Nanobody design against a DUF6968 family protein

The target is a DUF6968 family protein from an unclassified Undibacterium, possibly a single domain of it.

Target sequence: MNNFLIERRWYAVSPDGVGADLSLSIAAPIKDHIDWGCAVSLGILDSHPSRIYGIDSWHAVQMAMSFIALRVRHFSETGWLFYWDKDGNPATPDDLITSGLSKSICSD

Starting nanobody, numbered sequentially along the chain: DVQLQASGGGSVQAGGSLRLSCVASQNISRMLMLGWYRQVPGSQRERVALISLLRINYAGSVEGRFTISRDNAKNSIYLQMNNLKPEDSAVYYCRASGRGDYWGQGTQVTVSS

A model of the two together, with the target as the first chain:
Amino acid sequence: MNNFLIERRWYAVSPDGVGADLSLSIAAPIKDHIDWGCAVSLGILDSHPSRIYGIDSWHAVQMAMSFIALRVRHFSETGWLFYWDKDGNPATPDDLITSGLSKSICSD
Amino acid sequence: DVQLQASGGGSVQAGGSLRLSCVASQNISRMLMLGWYRQVPGSQRERVALISLLRINYAGSVEGRFTISRDNAKNSIYLQMNNLKPEDSAVYYCRASGRGDYWGQGTQVTVSS
């Protein structure tokens, strides 16, 4: 059961210029005997479902977010463009992680 | 589809060393998690050592004695096991996980007193 709890909605444009809504999603981490797993959806970017593992629920979510960011970077390098919405406000793989932004806010 | 082949197991006296190897049929450089797990018959499989994007983790019982490593050029994962104890006896399985989740067939380690 994929009960997605964490979602980022963007607008994506393929290398061929075709635009569509994009949903990037992470389901609640579930313990699978030894490790914790999060189901991850990359929406239109990759129809193959993925389960990303970590040593506890916190780590599994960290790994899932990192996986999505790395995959989005890959698609960006192949010519995909990402926007927060159809108004064309650009989005980047760094918007899927908070390390740089959180550090700046905390420092100030 | 990635296939993992584990090897390097065998019998050794307590205090001895073994090095386990795991060779992947395809590139592992983009795998998010590489690890070694072990299982004694009749018991649940347990995590021994893990390389992830964020950290390397060891089970408390093996910390300081075991070292996990990777060689992306050889598509290989290793477990150096030093100062082996009888309680380390188990079948050891390698794992590579990311977009897919793959397990090796296992290699037997037997440590005698």

All structures and changes in binding described here are computed predictions, not measurements.

Mutant 1. L53F changes the nanobody's CDR2 leucine that rests on target Met63, and R95G removes a CDR3 arginine that forms a salt bridge with target Asp35 and lies against target Tyr53. The pair is predicted to destabilize the complex severely, leaving no reliable binding mode. Glycine can replace neither the charge nor the bulk of arginine, a plausible cause, though the phenylalanine may contribute.

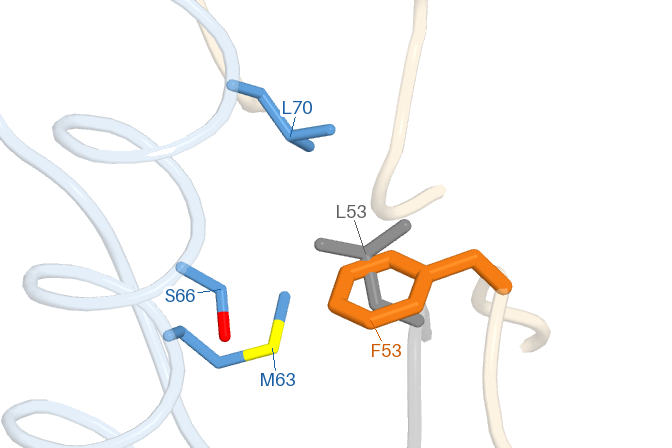
L53F laid onto the earlier design's pose near target Met63, Ser66 and Leu70, with the old side chain gray, the new one orange and target residues blue. Only one of the repeated predictions is pictured each time, with dashes for its possible hydrogen bonds; the discussion ignores those that don't recur across predictions.

Mutant 2. N57L replaces a CDR2 asparagine that grazes target Ile55, while D101V replaces a CDR3 aspartate lying against target Tyr53. The modelled complex is destabilized. Leu57 settles against Ile55 and Val101 still meets Tyr53, but binder Ser52 loses its hydrogen bond to target His59 and binder Arg99 leaves target Phe67. Those losses may outweigh the added hydrophobic contact.

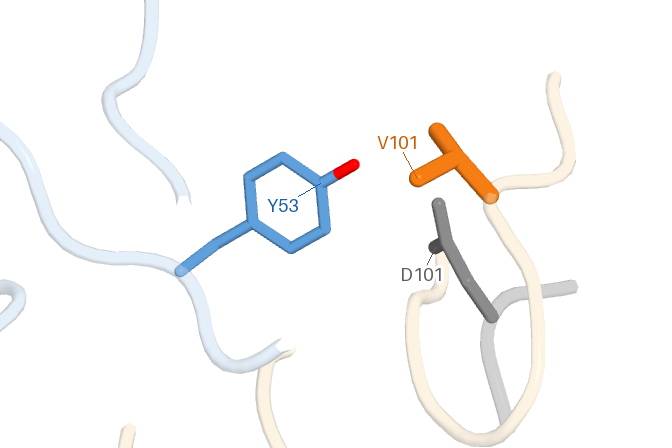
D101V beside target Tyr53.

Mutant 3. M33F alters a CDR1 methionine in contact with target Tyr53, and S97Y alters a CDR3 serine that brushes target Arg51 and Tyr53. Strong destabilization is predicted, and the nanobody cannot be placed with confidence. Two new rings near the same tyrosine may overcrowd it.

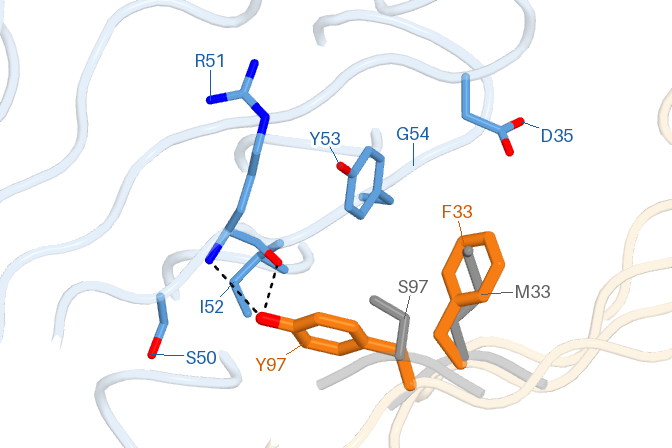
M33F and S97Y with target Asp35, Ser50, Arg51, Ile52, Tyr53 and Gly54.

Mutant 4. M33K and R95Y change two binder residues that touch target Tyr53, the second also pairing with target Asp35. They are predicted to destabilize the complex greatly. No dependable pose emerges, perhaps because tyrosine cannot form the salt bridge and lysine puts a charge where a nonpolar side chain sat.

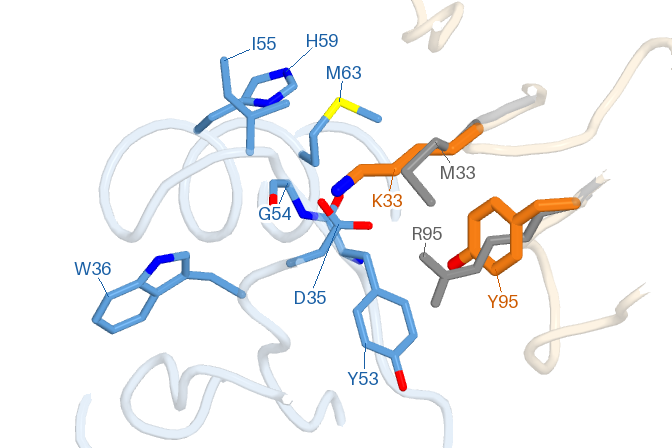
M33K and R95Y laid onto the earlier design's pose, with target Asp35, Trp36, Tyr53, Gly54, Ile55, His59 and Met63.

Mutant 5. The edits are S52R, R55V and D101N. In CDR2, Ser52 hydrogen-bonds to target His59 and touches target Met63, while Arg55 skims target Ile55 and His59. In CDR3, Asp101 meets target Tyr53. The prediction is a far less stable complex with an uncertain pose. Arginine may be too long for the space serine occupies against the target helix.

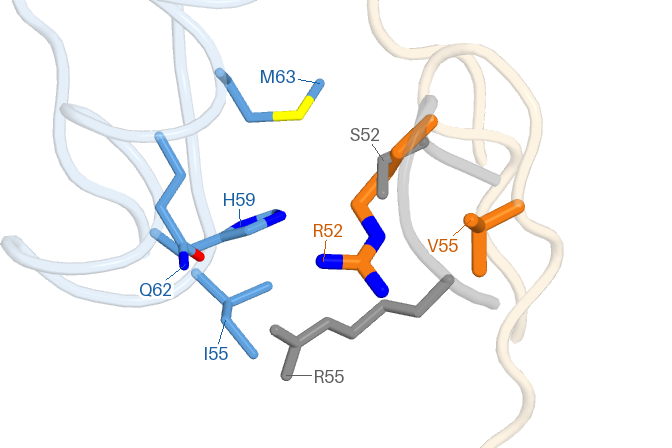
S52R and R55V near target Ile55, His59, Gln62 and Met63.

Mutant 6. M33W and S97M enlarge the binder methionine on target Tyr53 and the serine at the edge of target Arg51 and Tyr53. This is predicted to destabilize the complex heavily. As in mutant 3, no clear binding mode remains, which suggests that at least one of these positions has little room.

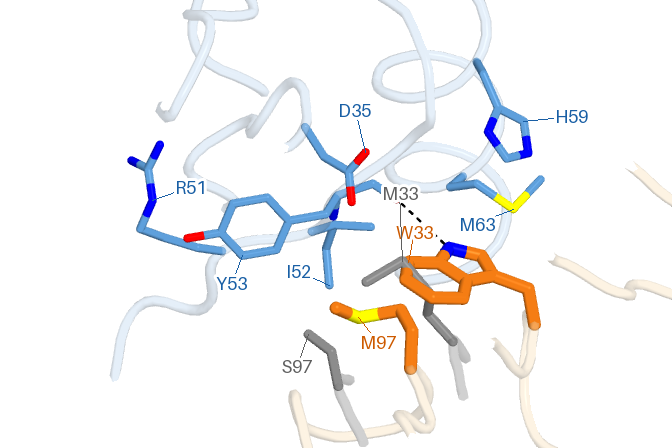
M33W and S97M with target Asp35, Arg51, Ile52, Tyr53, His59 and Met63.

Mutant 7. S52A removes the hydroxyl bonded to target His59, R55L replaces the arginine skimming target Ile55 and His59, and R99A shortens a CDR3 arginine. Arg99 forms a salt bridge with target Asp46, touches His48 and Phe67, and bonds to Ser50 through its backbone, but also sits near the target's positive Arg71. The set is predicted to stabilize the complex and becomes the best design so far. Ala52 stays against target Met63, Leu55 rests on His59, and Ala99 keeps Phe67, although binder Tyr37 packs less against target Asp35. Relief of charge repulsion and better nonpolar contact may together repay the lost polar bonds.

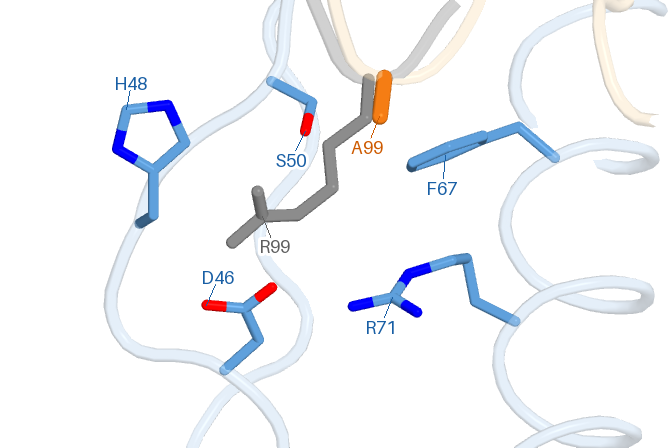
R99A among target Asp46, His48, Ser50, Phe67 and Arg71.

Mutant 8. R30L changes a CDR1 arginine in faint contact with target His74, L55H changes the new leucine on target His59, and D101S changes the aspartate on target Tyr53. Relative to mutant 7, the predicted complex is destabilized. Leu30 reaches target Leu70 and His74 and Ser101 keeps Tyr53, but His55 makes no lasting contact. In the framework, Arg47 gains contact with target Ile34 as Arg45 loses it. Giving up the packing at binder position 55 is one possible cost.

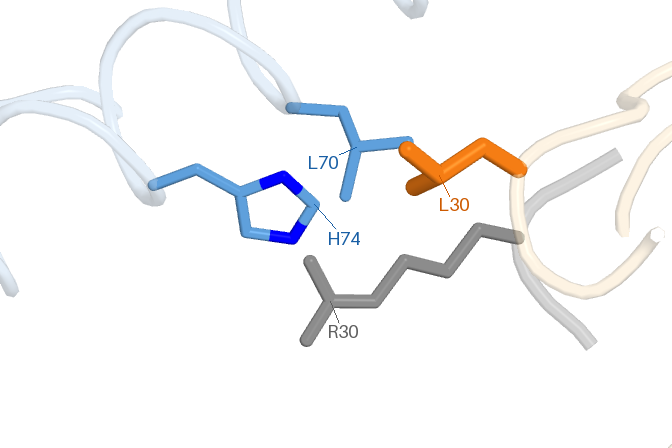
R30L beside target Leu70 and His74.

Mutant 9. M33L swaps the methionine on target Tyr53 for leucine, and G100D adds a side chain to a CDR3 glycine with no consistent target contact. Together they are predicted to stabilize the complex, making this the best design so far. Leu33 preserves the Tyr53 contact, and Asp100 hydrogen-bonds to target His48. The new bond is a likely contributor, though the compact leucine may also fit better.

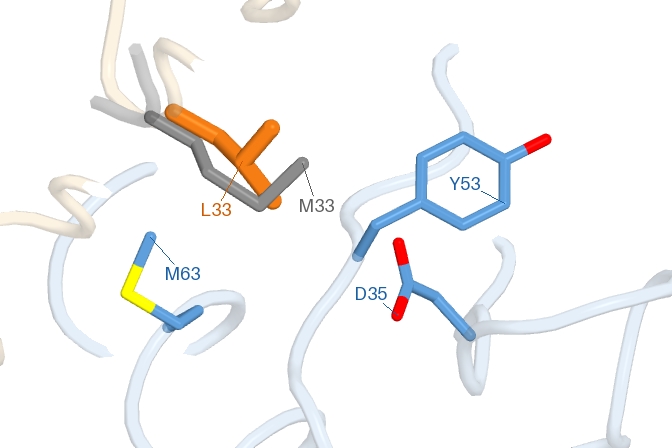
M33L with target Asp35, Tyr53 and Met63.

Mutant 10. L53E puts an acid in place of the leucine on target Met63, and D100S replaces the aspartate bonded to target His48. Destabilization is the computed result. Glu53 still lies against Met63, but Ser100 does not hold on to the target. Both the lost bond and a charge beside a hydrophobic side chain could be responsible.

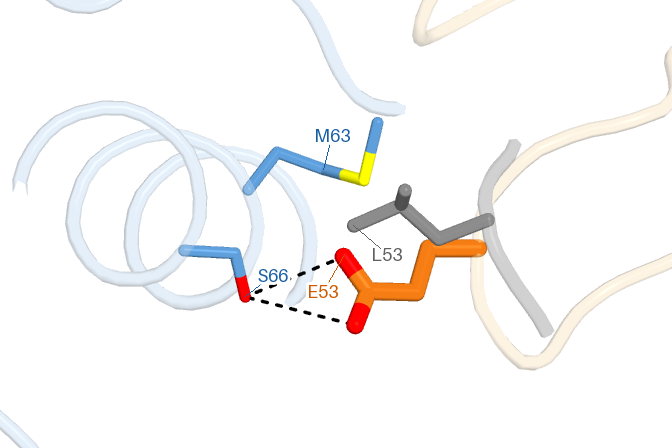
L53E near target Met63 and Ser66.

Mutant 11. R30T and S97L alter binder residues that only brush the target, at His74 and Tyr53 respectively. The complex is predicted to be sharply destabilized, with no trustworthy pose. Such light contacts do not explain the loss, but an enlarged residue 97 is shared with mutants 3 and 6.

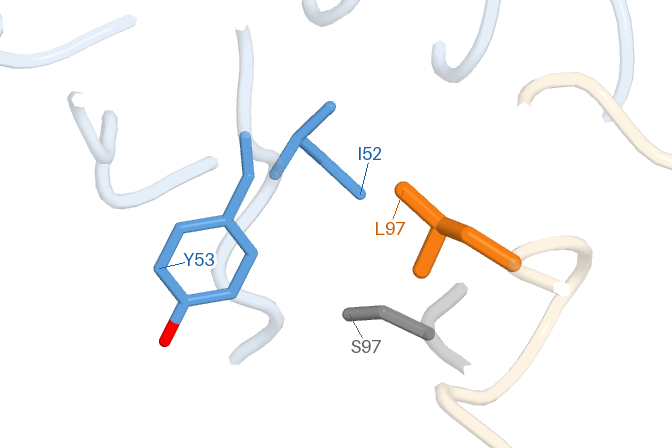
S97L beside target Ile52 and Tyr53.

Mutant 12. L34V shortens a CDR1 leucine that makes no regular target contact, and L55W enlarges the leucine now lying on target Ile55 and His59. These edits are predicted to stabilize the complex and are kept in the best design so far. Trp55 touches the same residues, probably covering them more fully with its broad ring. Val34 stays off the target, so any effect it has is presumably indirect.

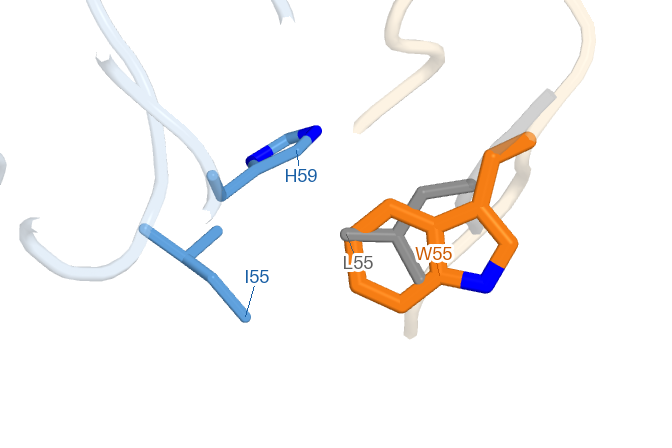
L55W with target Ile55 and His59.

Mutant 13. A52H replaces the alanine against target Met63, and S97D replaces the serine grazing target Tyr53. Compared with mutant 12, a large destabilization is predicted, and the pose becomes unreliable. Histidine, like arginine earlier, may not fit at binder position 52. Aspartate is fairly small, so position 97 may be sensitive to charge or shape as well as size.

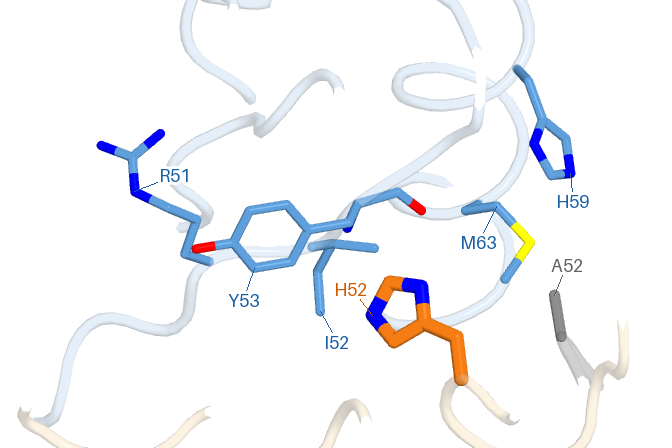
A52H among target Arg51, Ile52, Tyr53, His59 and Met63.

Mutant 14. L32F enlarges a CDR1 leucine resting on target Met63 and Phe67, while G98V changes a CDR3 glycine that lightly meets target Arg51, Ile52 and Phe67. The model predicts a greatly destabilized complex. Phe32 extends its reach to target Ser66 and Leu70, and Val98 contacts Phe67. However, binder Arg95 leaves target Tyr53, and binder Ala99 loses the backbone hydrogen bond it has been making to target Ser50. The extra bulk seems to displace CDR3.

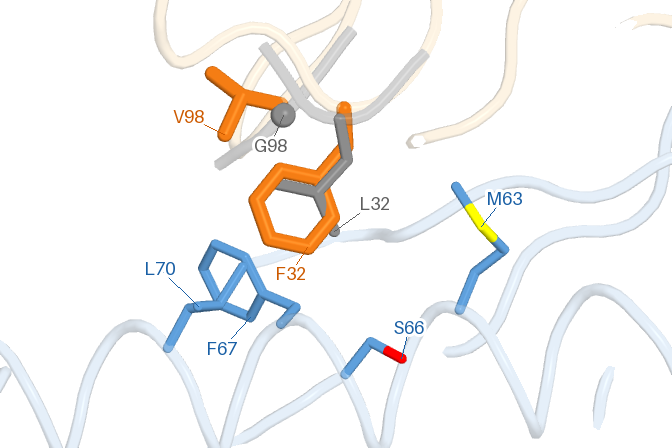
L32F and G98V with target Met63, Ser66, Phe67 and Leu70.

Mutant 15. R30T, G98K and D100E are combined. Binder Arg30 now hydrogen-bonds to target His74 despite lying near target Arg71, Gly98 skims target Arg51, Ile52 and Phe67, and Asp100 bonds to target His48. The combination is predicted to destabilize the complex severely. Thr30 and Glu100 both disengage, Lys98 hardly reaches the target, and binder Leu32 shifts from target Met63 to Ile52. The Ala99 backbone bond also goes, so lost hydrogen bonding is a likely cause.

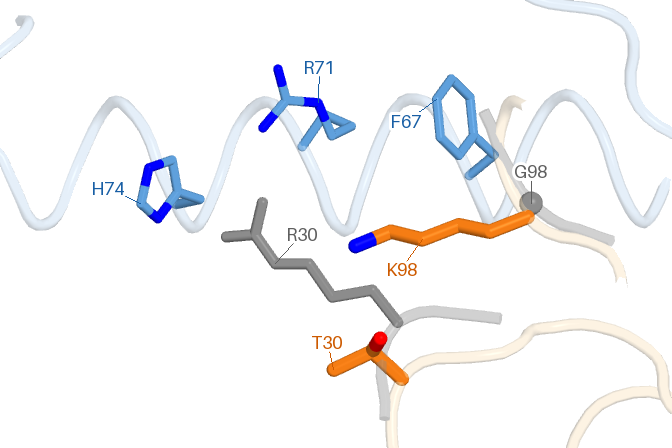
G98K and R30T near target Phe67, Arg71 and His74.

Mutant 16. L50N changes a CDR2 leucine on target Ile55, R95S changes the arginine engaging target Asp35 and Tyr53, and D100W changes the partner of target His48. Predicted stability falls steeply, and no binding mode is well supported. Each edit removes chemistry suited to its partner, so any of them could matter.

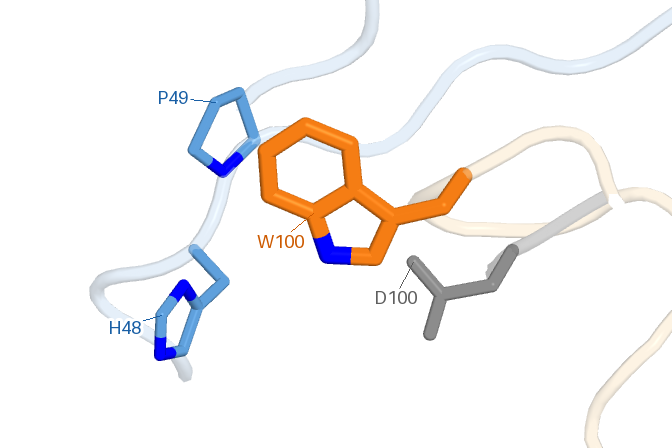
D100W beside target His48 and Pro49.

Mutant 17. R30K and D100P replace the binder side chains that hydrogen-bond to target His74 and His48. They are predicted to destabilize the complex by a wide margin. Neither new residue keeps a target contact, and binder Ala99 touches target Ser50 without its backbone bond. Lysine apparently cannot stand in for arginine here, and proline may distort the loop.

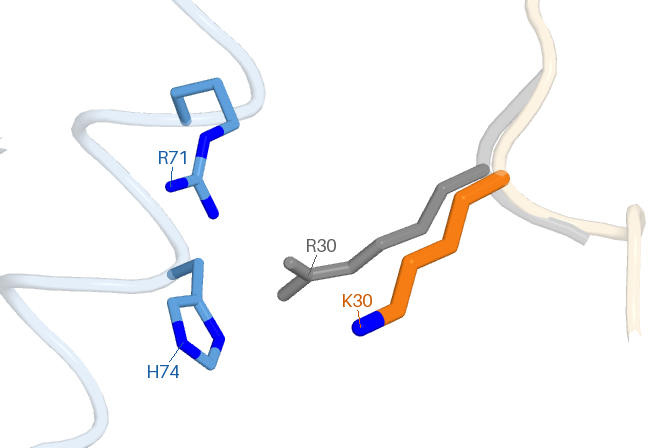
R30K near target Arg71 and His74.

Mutant 18. R95F, G98A and A99G all fall in CDR3. Arg95 engages target Asp35 and Tyr53, Gly98 brushes the target around Ile52, and Ala99 meets target Ser50 and Phe67. The computed complex is strongly destabilized, and its pose is unresolved. Every mutant lacking Arg95 has behaved this way, which implicates the salt bridge, although that residue is never edited alone.

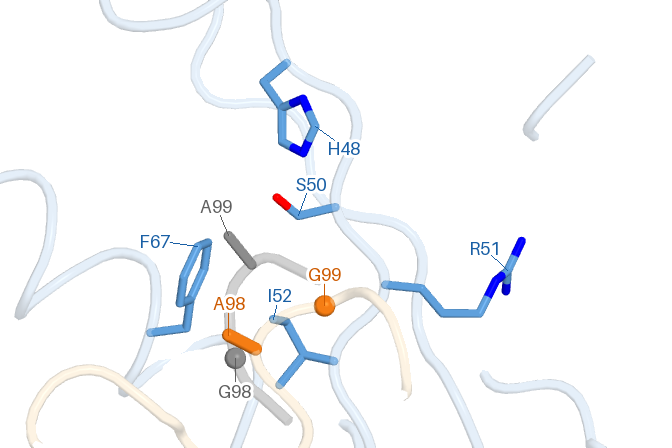
A99G and G98A laid onto the earlier design's pose, with target His48, Ser50, Arg51, Ile52 and Phe67.

The best design overall is mutant 12, carrying M33L, L34V, S52A, R55W, R99A and G100D. Its complex is predicted to be far more stable than the starting one, with a confidently modelled interface.

Final sequence: DVQLQASGGGSVQAGGSLRLSCVASQNISRMLLVGWYRQVPGSQRERVALIALLWINYAGSVEGRFTISRDNAKNSIYLQMNNLKPEDSAVYYCRASGADDYWGQGTQVTVSS

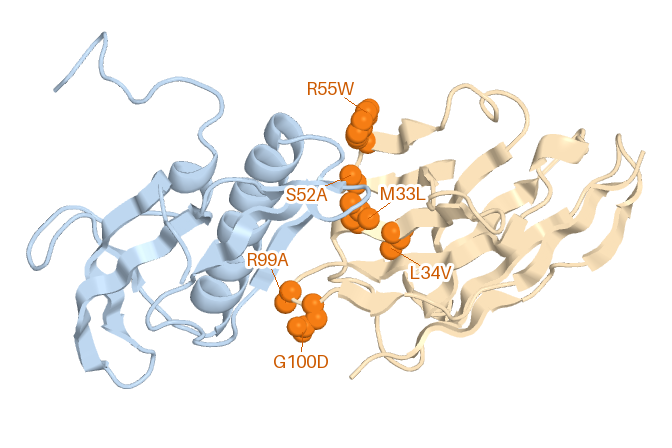
The whole final complex, with the target pale blue, the binder pale orange and side chains that differ from the start as orange spheres.

The predictions favor a binder that surrounds target Asp35 with Arg95 and framework Arg47 and Tyr37, while the framework, including Arg45, covers target Ile34. Target Tyr53 is met by binder Leu33, Arg95 and Asp101. The helical face bearing target Met63 and Phe67 suits small or medium nonpolar side chains: binder Leu32, Ala52, Leu53 and Ala99. Larger hydrophobic groups fit by target Ile55 and His59, where binder Trp55 covers both and Leu50 adds to the Ile55 contact. Hydrogen bonds complete the site, from binder Asp100 to target His48, Arg30 to target His74, and the Ala99 backbone to target Ser50.

Because the edits always come in groups, the cautions rest on patterns. The predictions disfavor replacing binder Arg95, Arg30 or Asp100, changing the small Ser97 or Gly98, putting bulk at position 52, and placing aromatic rings at 32 or 33. Added hydrophobic contact does not appear to pay when it costs CDR3 its hold on the target.